The starting design is a nanobody modeled against a plasmid stabilization protein from unclassified Planctomycetota, resting on it mainly through CDR2. All structures and effects on binding described here are computed, and none has been tested by experiment.

Target: MTFYKIVIKPGAERDLKGIDMAVLPRIAGAIDGLASNPRSTNTQKIKGSAEDYRLRVGSYRILYKIYEKEKVVDVFAIKHRREAYR

Starting design: QVQLVESGGGLVQPRGSLRLSCAASGFTFPIKNMSWYRQAPGKEREMVSTIYDTIKETNYSDSVKGRFTISRDNAKNTVYLHMNSLKPEDTAVYYCNAKSPDGSPWGQGTQVTVSS

In silico complex, binder last:
């Protein structure tokens, strides 16, 4: 079983402070799950980037990079999904 | 085997303070979340506070916000609950819980009694 180190970038740290406390447990659990499975069924690779991924959690998207050689998942943003996007 | 041991409970007067400790041992993988729950006689166990290590956030139930503070000492693998302005309604057995790939065990609990 491969275990990845999770790094939270400053942009994602700022995004987290704006998240509703009711949603925070779901976001936290999803981020923690990336350590053991960074490519789950709710994950989508972002076109045009070799390392960028998006994980859907309700109305939020967790944006991250996977550095496979270093075994690092680098979470760089957490964004609310727009109504027009879906 | 993974273990959580709570301590620091006791009998305290209203408006008093207590510090609860939860020491974790036997875990192979990093503990991501540590939580305090409480259960009063005849009531359901309820969340009091959670500390999310990876995202560096804390969460509190409305009933304890502003009075209780959760903290963690990673070097000791220990979580604390600093309880201030205690009320008779805070009387309960307090349990800690850890979330890890090794499992999500509960401790044995520690009794907090706030005299009425």
């Amino acid at each position: 079983m491969t275990f990845y180190k999770i790094v939270i970038k400053p942009g994602a740290e700022r995004d987290l402070k704006g998240i509703d406390m009711a949603v925070l447990p779901r976001i936290a659990g999803a981020i923690d799950g990336l350590a053991s499975n960074p490519r789950s069924t709710n994950t989508q690779k972002i076109k045009g980037s070799a390392e960028d991924y998006r994980l859907r959690v309700g109305s939020y998207r967790i944006l991250y990079k996977i550095y496979e050689k270093e075994k690092v998942v680098d979470v760089f943003a957490i964004k609310h999904r727009r109504e027009a996007y879906r | 085997q993974v273990q959580l041991v709570e301590s620091g409970g006791g009998l305290v007067q209203p408006r008093g303070s207590l510090r609860l400790s939860c020491a974790a041992s036997g875990f192979t993988f990093p503990i991501k979340n540590m939580s305090w729950y409480r259960q009063a006689p005849g009531k359901e166990r309820e969340m009091v506070s959670t500390i999310y290590d990876t995202i560096k956030e804390t969460n509190y139930s409305d009933s304890v916000k502003g009075r209780f503070t959760i903290s963690r000492d990673n070097a000791k693998n220990t979580v604390y609950l600093h309880m201030n302005s205690l009320k008779p309604e805070d009387t309960a057995v307090y349990y800690c819980n850890a979330k890890s790939p090794d499992g999500s065990p509960w401790g044995q609990g520690t009794q907090v009694t706030v005299s009425s």

Residues are numbered sequentially along each chain, without an antibody numbering scheme. In CDR2, Tyr52 and Ile55 cover a nonpolar, helical patch of the target made of Leu16, Leu24, Pro25, Ala28 and Ile31. Nearby, the binder's Thr54 hydrogen-bonds to target Asp32, Glu57 pairs with target Lys17, and Asn59 touches target Met21. From CDR1, Phe29 reaches the target's N-terminus and Lys32 lies against its Asp32. Each mutant is made from the best design so far, called the template.

The first mutant, I55Q+N59F, replaces the isoleucine lying on target Leu16, Leu24, Ala28 and Ile31 and the asparagine beside target Met21. Relative to the template, it is predicted to weaken the association greatly. No reliable binding mode emerges. A polar amide probably suits the nonpolar patch poorly, although Phe59 may share the blame.

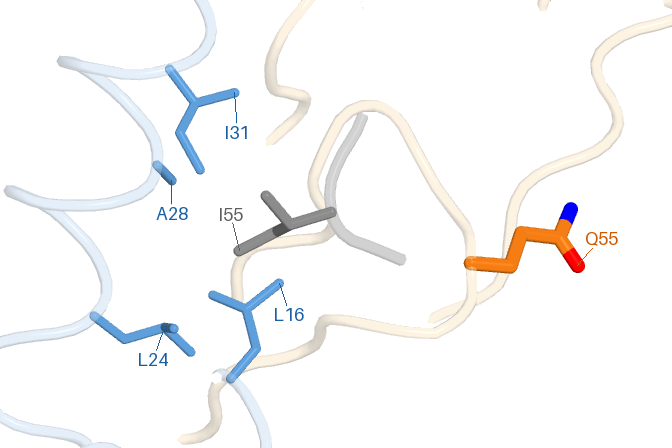
I55Q laid onto the template's pose near target Leu16, Leu24, Ala28 and Ile31, with the old side chain gray, the new one orange and target residues blue. The close-ups each come from a single predicted structure, whose polar contacts are dashed; the text follows the consensus of the predictions, so the two can differ.

I55L exchanges the same isoleucine for its isomer. Versus the template, this mutant is predicted to be the stronger binder, and it becomes the new template. Leu55 keeps target Leu16, Ala28 and Ile31 and reaches Ile8 on a strand, while the salt bridge to target Lys17 lapses. Moving the branch point outward seems to fit the same nonpolar bulk better to the surface.

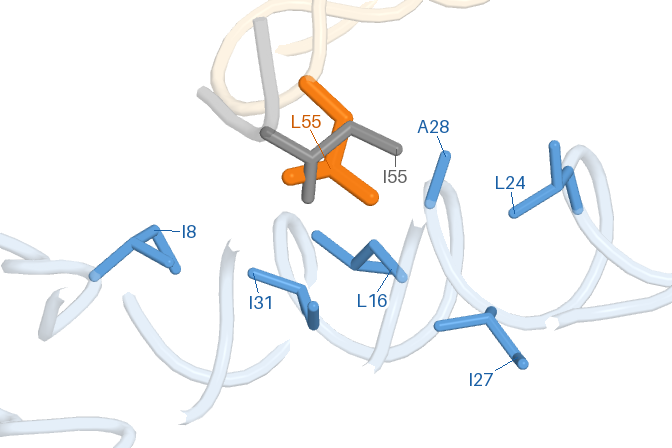
I55L with target Ile8, Leu16, Leu24, Ile27, Ala28 and Ile31.

K32N+E57M alters Lys32, now against target Phe3, Asp32 and Ala35, and Glu57, now against target Leu24 and Ala28. With both in the binder, computed affinity holds about level, and the template stays. In a shifted pose, Asn32 keeps only target Asp32, while Met57 lies on target Leu16 and Leu24. A loss and a gain may cancel, or neither may matter much.

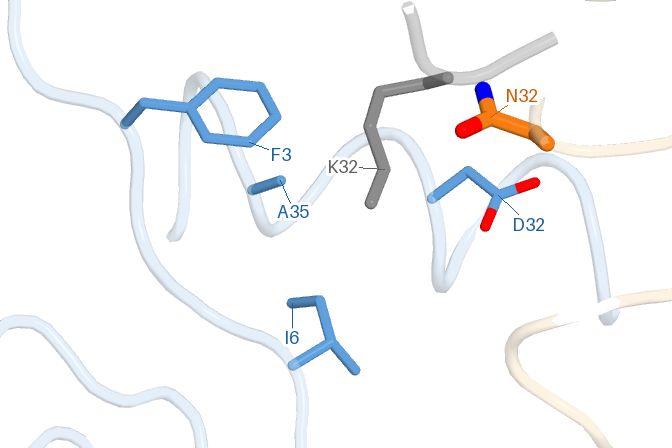
K32N with target Phe3, Ile6, Asp32 and Ala35.

F29M+Y52E removes two aromatic rings, one on target Met1 and Phe3, the other on target Pro25, Ala28 and Gly29. The predicted outcome for engagement is a large loss. The model cannot place the binder with confidence. Glu52 is the likelier cause, since those target residues offer a carboxylate nothing in exchange for its water.

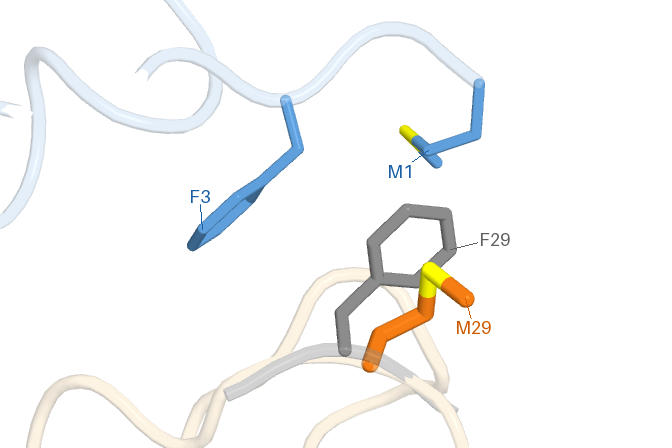
F29M laid onto the template's pose, with target Met1 and Phe3.

F29L+T54E again changes the ring on target Met1 and Phe3, along with Thr54, which touches target Ile6, Ile8 and Ile31 and hydrogen-bonds to Asp32. The modeled association is much weaker than the template's, with no dependable pose. Glu54 would bring a negative charge next to the target's aspartate, a plausible repulsion, though Leu29 is not tested separately.

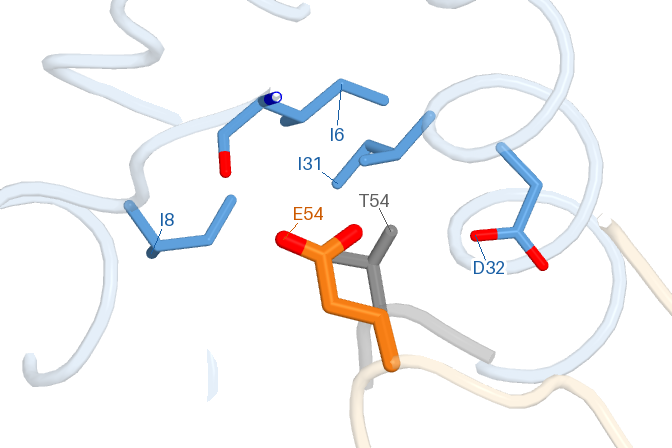
T54E laid onto the template's pose, with target Ile6, Ile8, Ile31 and Asp32.

K32L+Y52Q replaces the lysine on target Phe3, Asp32 and Ala35 and the tyrosine on target Pro25, Ala28 and Gly29. This mutant is expected to be by far the weaker binder, and its placement is uncertain. It takes a positive charge away from an acidic neighbor and sets an amide on a nonpolar surface, and either could be costly.

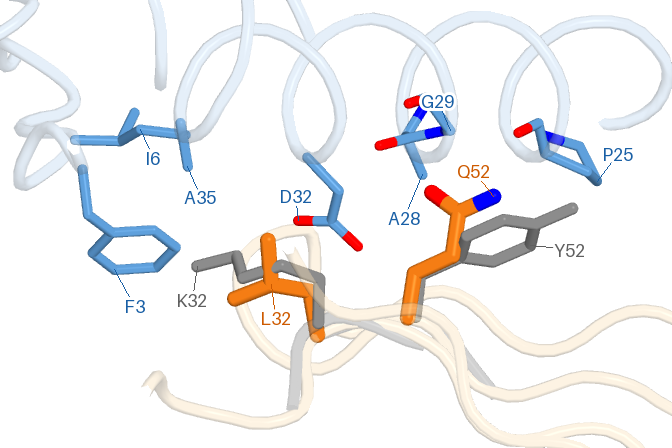
K32L+Y52Q laid onto the template's pose, with target Phe3, Ile6, Pro25, Ala28, Gly29, Asp32 and Ala35.

Y52L+S100D changes that tyrosine together with Ser100 of CDR3, which has no steady contact with the target. Predicted affinity rises sharply, and the mutant becomes the template. The binder resettles, with Leu52 on target Leu24 and Pro25 and Asp100 only grazing target Arg26. Phe29 leaves the target's N-terminus, but Lys32 forms a salt bridge with target Asp32, Asn33 hydrogen-bonds to the same aspartate, and framework Met47 meets target Met21. The smaller residue at 52 may permit this new seating, although the two mutations cannot be credited separately.

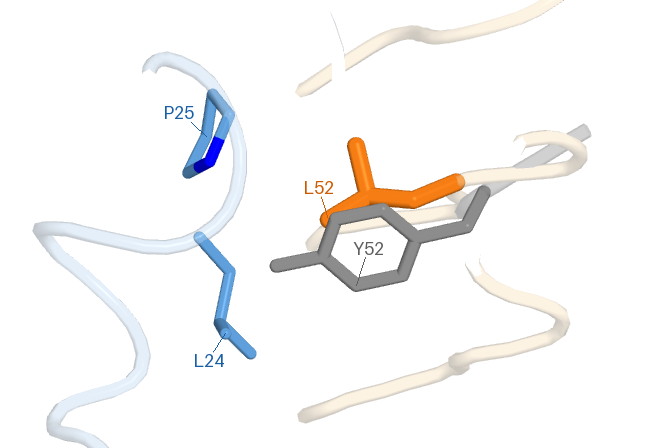
Y52L with target Leu24 and Pro25, the old binder laid onto the new pose.

T50I+E57D alters two CDR2 residues: Thr50 brushes target Met21 and Pro25, and Glu57 now lies on target Leu16 and pairs with Lys17. The computed outcome is a loss. Ile50 packs against target Met21, Leu24 and Pro25, but the shorter Asp57 no longer pairs with the lysine, and the bridge from binder Lys32 to target Asp32 also goes. The added packing apparently does not repay these losses.

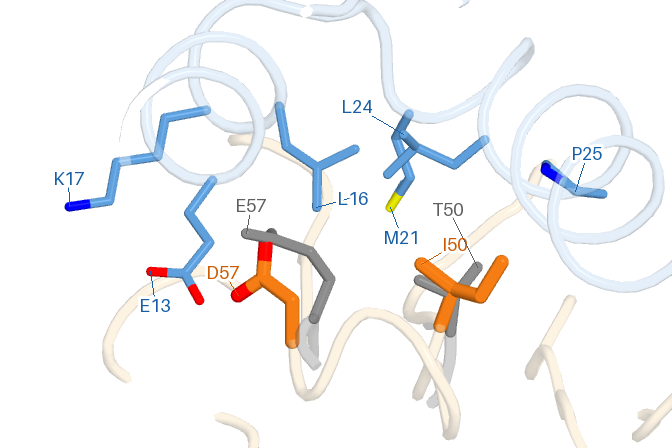
T50I+E57D with target Glu13, Leu16, Lys17, Met21, Leu24 and Pro25.

T50I+L55E combines the same threonine mutation with a change to Leu55, which now rests on target Leu16, Leu24, Ile27 and Ala28. Relative to the template, the pair is predicted to weaken the association severely, leaving no convincing complex. Since Ile50 is compatible with a defined pose in the preceding mutant, suspicion falls on the charge buried at 55.

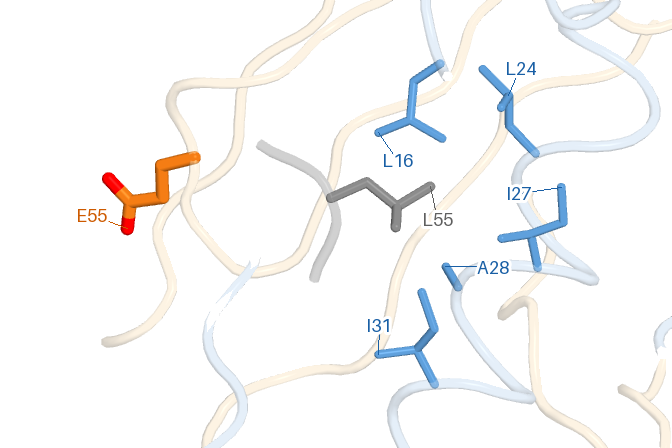
L55E laid onto the template's pose, with target Leu16, Leu24, Ile27, Ala28 and Ile31.

N33Y replaces the CDR1 asparagine that hydrogen-bonds to target Asp32. The mutant is predicted to be a much weaker binder than the template, and no trustworthy pose is found. Tyrosine can also donate a hydrogen bond, but its hydroxyl lies much farther from the backbone, and its ring may not fit.

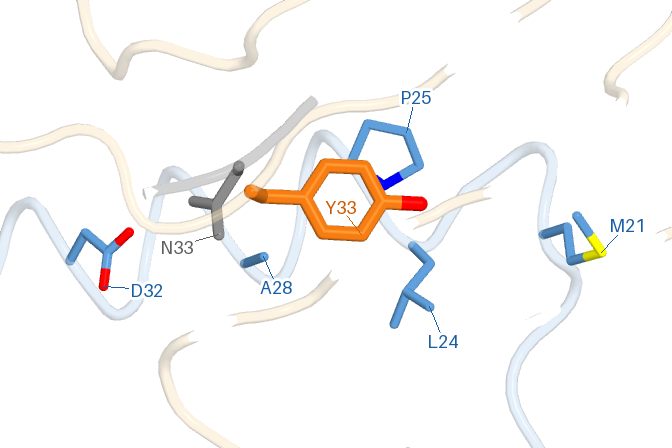
N33Y with target Met21, Leu24, Pro25, Ala28 and Asp32.

L52M+T54W changes the leucine on target Leu24 and Pro25 and the threonine that touches target Ala28 and Ile31 and hydrogen-bonds to Asp32. When these go into the binder, modeled affinity falls steeply. Trp54 keeps a hydrogen bond to the aspartate and reaches target Ile8 and Leu16, but the pose shifts, Met52 trades target Pro25 for Ala28, and the Lys32 salt bridge breaks. The large ring may win its contacts by displacing the rest of the binder.

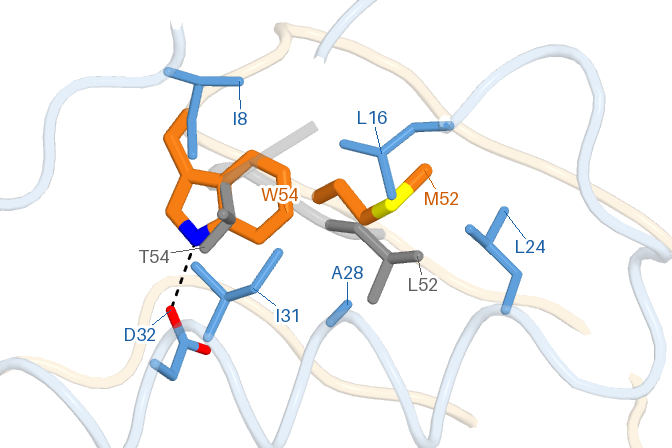
L52M+T54W with target Ile8, Leu16, Leu24, Ala28, Ile31 and Asp32, the old binder laid onto the new pose.

S35T+T54V alters Ser35 of CDR1, in faint contact with target Pro25, and the same threonine beside target Asp32. The expected outcome for engagement is a large loss. Thr35 packs on the proline, but in a shifted pose Val54 touches only target Ile8, and the binder's Lys32 loses its salt bridge. Valine has threonine's shape without its hydroxyl, which suggests that the hydrogen bond helps hold the loop in place.

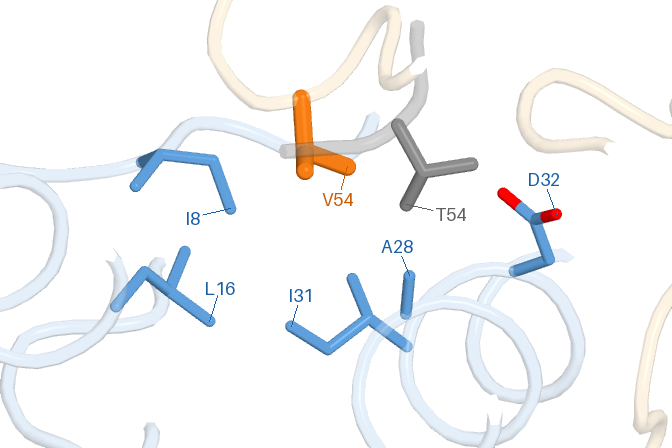
T54V with target Ile8, Leu16, Ala28, Ile31 and Asp32.

S35Y changes only the serine that skims target Pro25. Relative to the template, it is predicted to weaken the association. Tyr35 packs on the proline and no other contact changes, so the contacts do not explain the result.

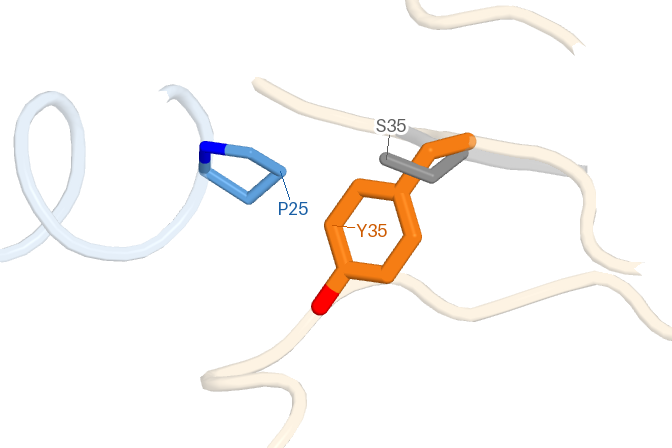
S35Y with target Pro25.

T50S+L55N trims the threonine at the edge of target Met21 and Pro25 and replaces the leucine on target Leu16, Leu24, Ile27 and Ala28. The mutant is expected to be a far weaker binder, and the model settles on no clear arrangement. Ser50 may contribute, but asparagine is close to leucine in size, so polarity at 55 is again the likely problem.

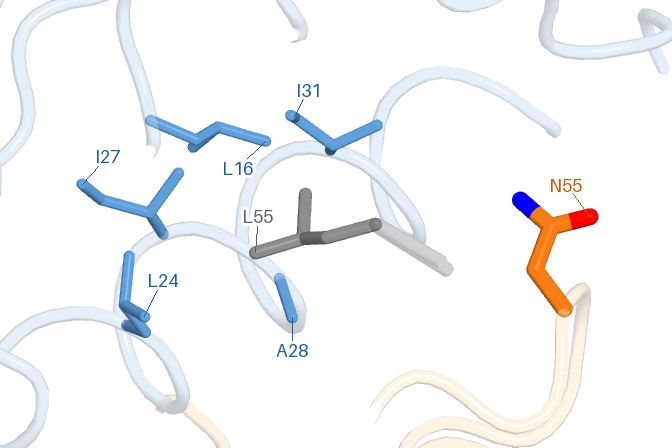
L55N laid onto the template's pose, with target Leu16, Leu24, Ile27, Ala28 and Ile31.

T54H+N59L replaces the threonine bonded to target Asp32 and the asparagine on target Met21. Computed affinity drops a long way, and the binder has no well-defined position. Histidine may be unable to reproduce threonine's compact hydrogen bond, but the effect of Leu59 cannot be separated from this.

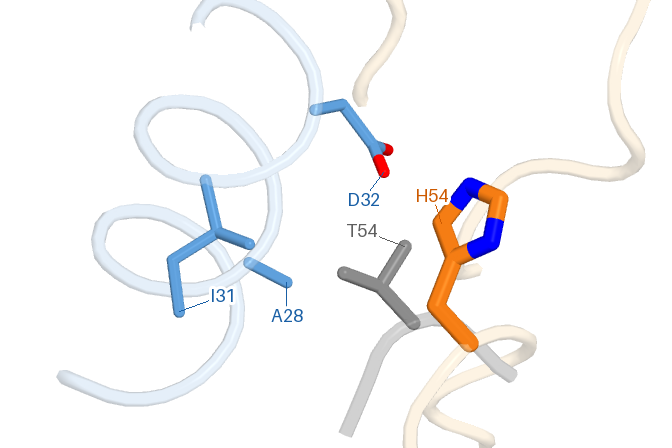
T54H laid onto the template's pose, with target Ala28, Ile31 and Asp32.

S35M+E57M changes the serine near target Pro25 and the glutamate that lies on target Leu16 and pairs with Lys17. The predicted outcome is an improvement, and the mutant becomes the template. Met35 packs on the proline, and Met57 gives up the salt bridge to cover target Leu16 and Leu24. Flexible nonpolar chains plausibly extend the packing while sparing the bonds to target Asp32. Which matters more is unknown, as E57M brought no net gain when paired with K32N in an earlier template.

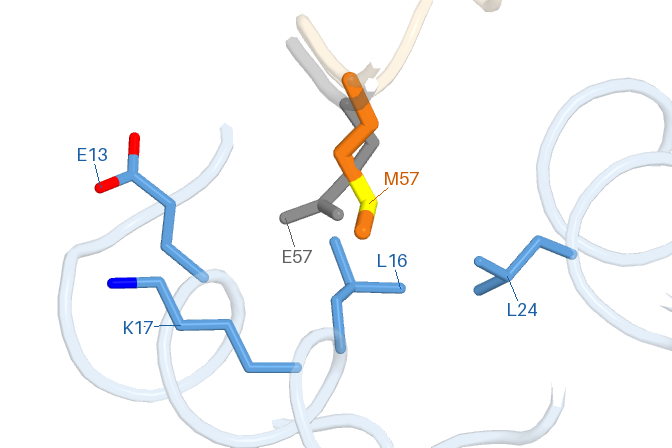
E57M with target Glu13, Leu16, Lys17 and Leu24.

M35F+M57F puts rings in place of both methionines, one on target Pro25 and the other on target Leu16 and Leu24. Relative to the template, the modeled association is greatly weakened. Phe35 adds target Leu24, but Phe57 trades that residue for Lys17, the binder's Leu52 loses it too, and the Lys32 salt bridge disappears. Rigid rings seem to disturb a fit that methionine can adapt to.

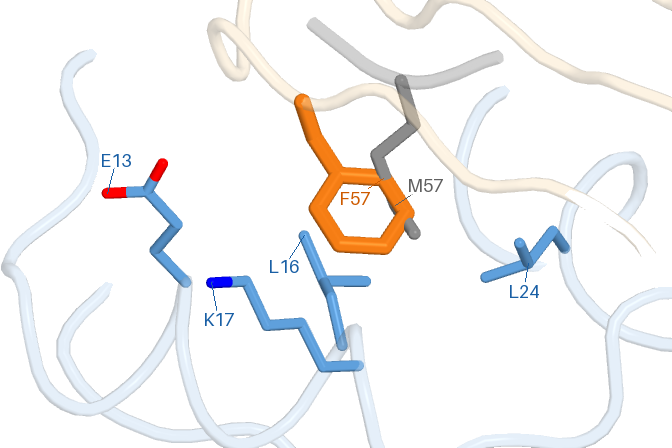
M57F with target Glu13, Leu16, Lys17 and Leu24.

L55R replaces the leucine on target Leu16, Leu24 and Ala28. The mutant is predicted to be much the weaker binder, with no credible pose. This single mutation supports what the glutamine, glutamate and asparagine mutants suggest: the patch appears to tolerate neither charge nor polar groups at 55.

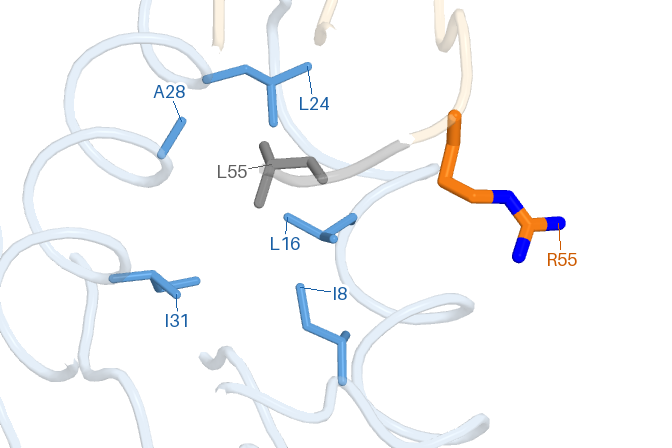
L55R laid onto the template's pose, with target Ile8, Leu16, Leu24, Ala28 and Ile31.

L52R replaces the leucine on target Leu24 and Pro25. With arginine here, expected affinity falls sharply, and the complex cannot be modeled with confidence. A long, charged side chain probably suits this nonpolar spot badly, in keeping with the earlier glutamate and glutamine mutants.

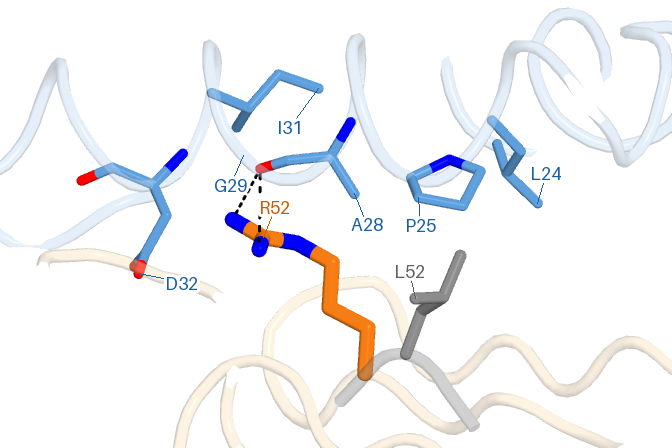
L52R with target Leu24, Pro25, Ala28, Gly29, Ile31 and Asp32.

The best design overall carries S35M+Y52L+I55L+E57M+S100D. It is predicted to bind far better than the starting design, through a confidently modeled interface.

Final design: QVQLVESGGGLVQPRGSLRLSCAASGFTFPIKNMMWYRQAPGKEREMVSTILDTLKMTNYSDSVKGRFTISRDNAKNTVYLHMNSLKPEDTAVYYCNAKDPDGSPWGQGTQVTVSS

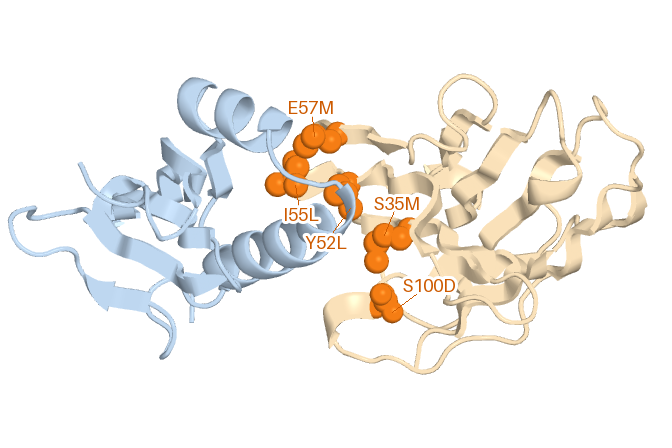
The final complex, with the target pale blue, the binder pale orange and side chains that differ from the start as orange spheres.

Against this target, the predictions favor aliphatic side chains over the helical patch. Leucine at binder position 55 covers target Leu16, Leu24 and Ala28, and leucine at 52 covers target Leu24 and Pro25. Methionines at 35 and 57, favored as a pair, extend this cover, while Met47 and Asn59 rest on target Met21. The polar anchor is target Asp32, best served by a positive Lys32 and the small hydrogen-bond donors Asn33 and Thr54. The salt bridge to target Lys17 and the contacts with its N-terminus appear dispensable, and the role of the binder's Asp100 is unresolved.

The predictions disfavor charged or amide side chains at 52 and 55, and aromatic rings at 33 and 35, probably also at 54 and 57. Every mutant that replaces Thr54 fares much worse, though always with a second mutation present. Extra packing is generally a poor trade in these models when it costs the binder its salt bridge to target Asp32.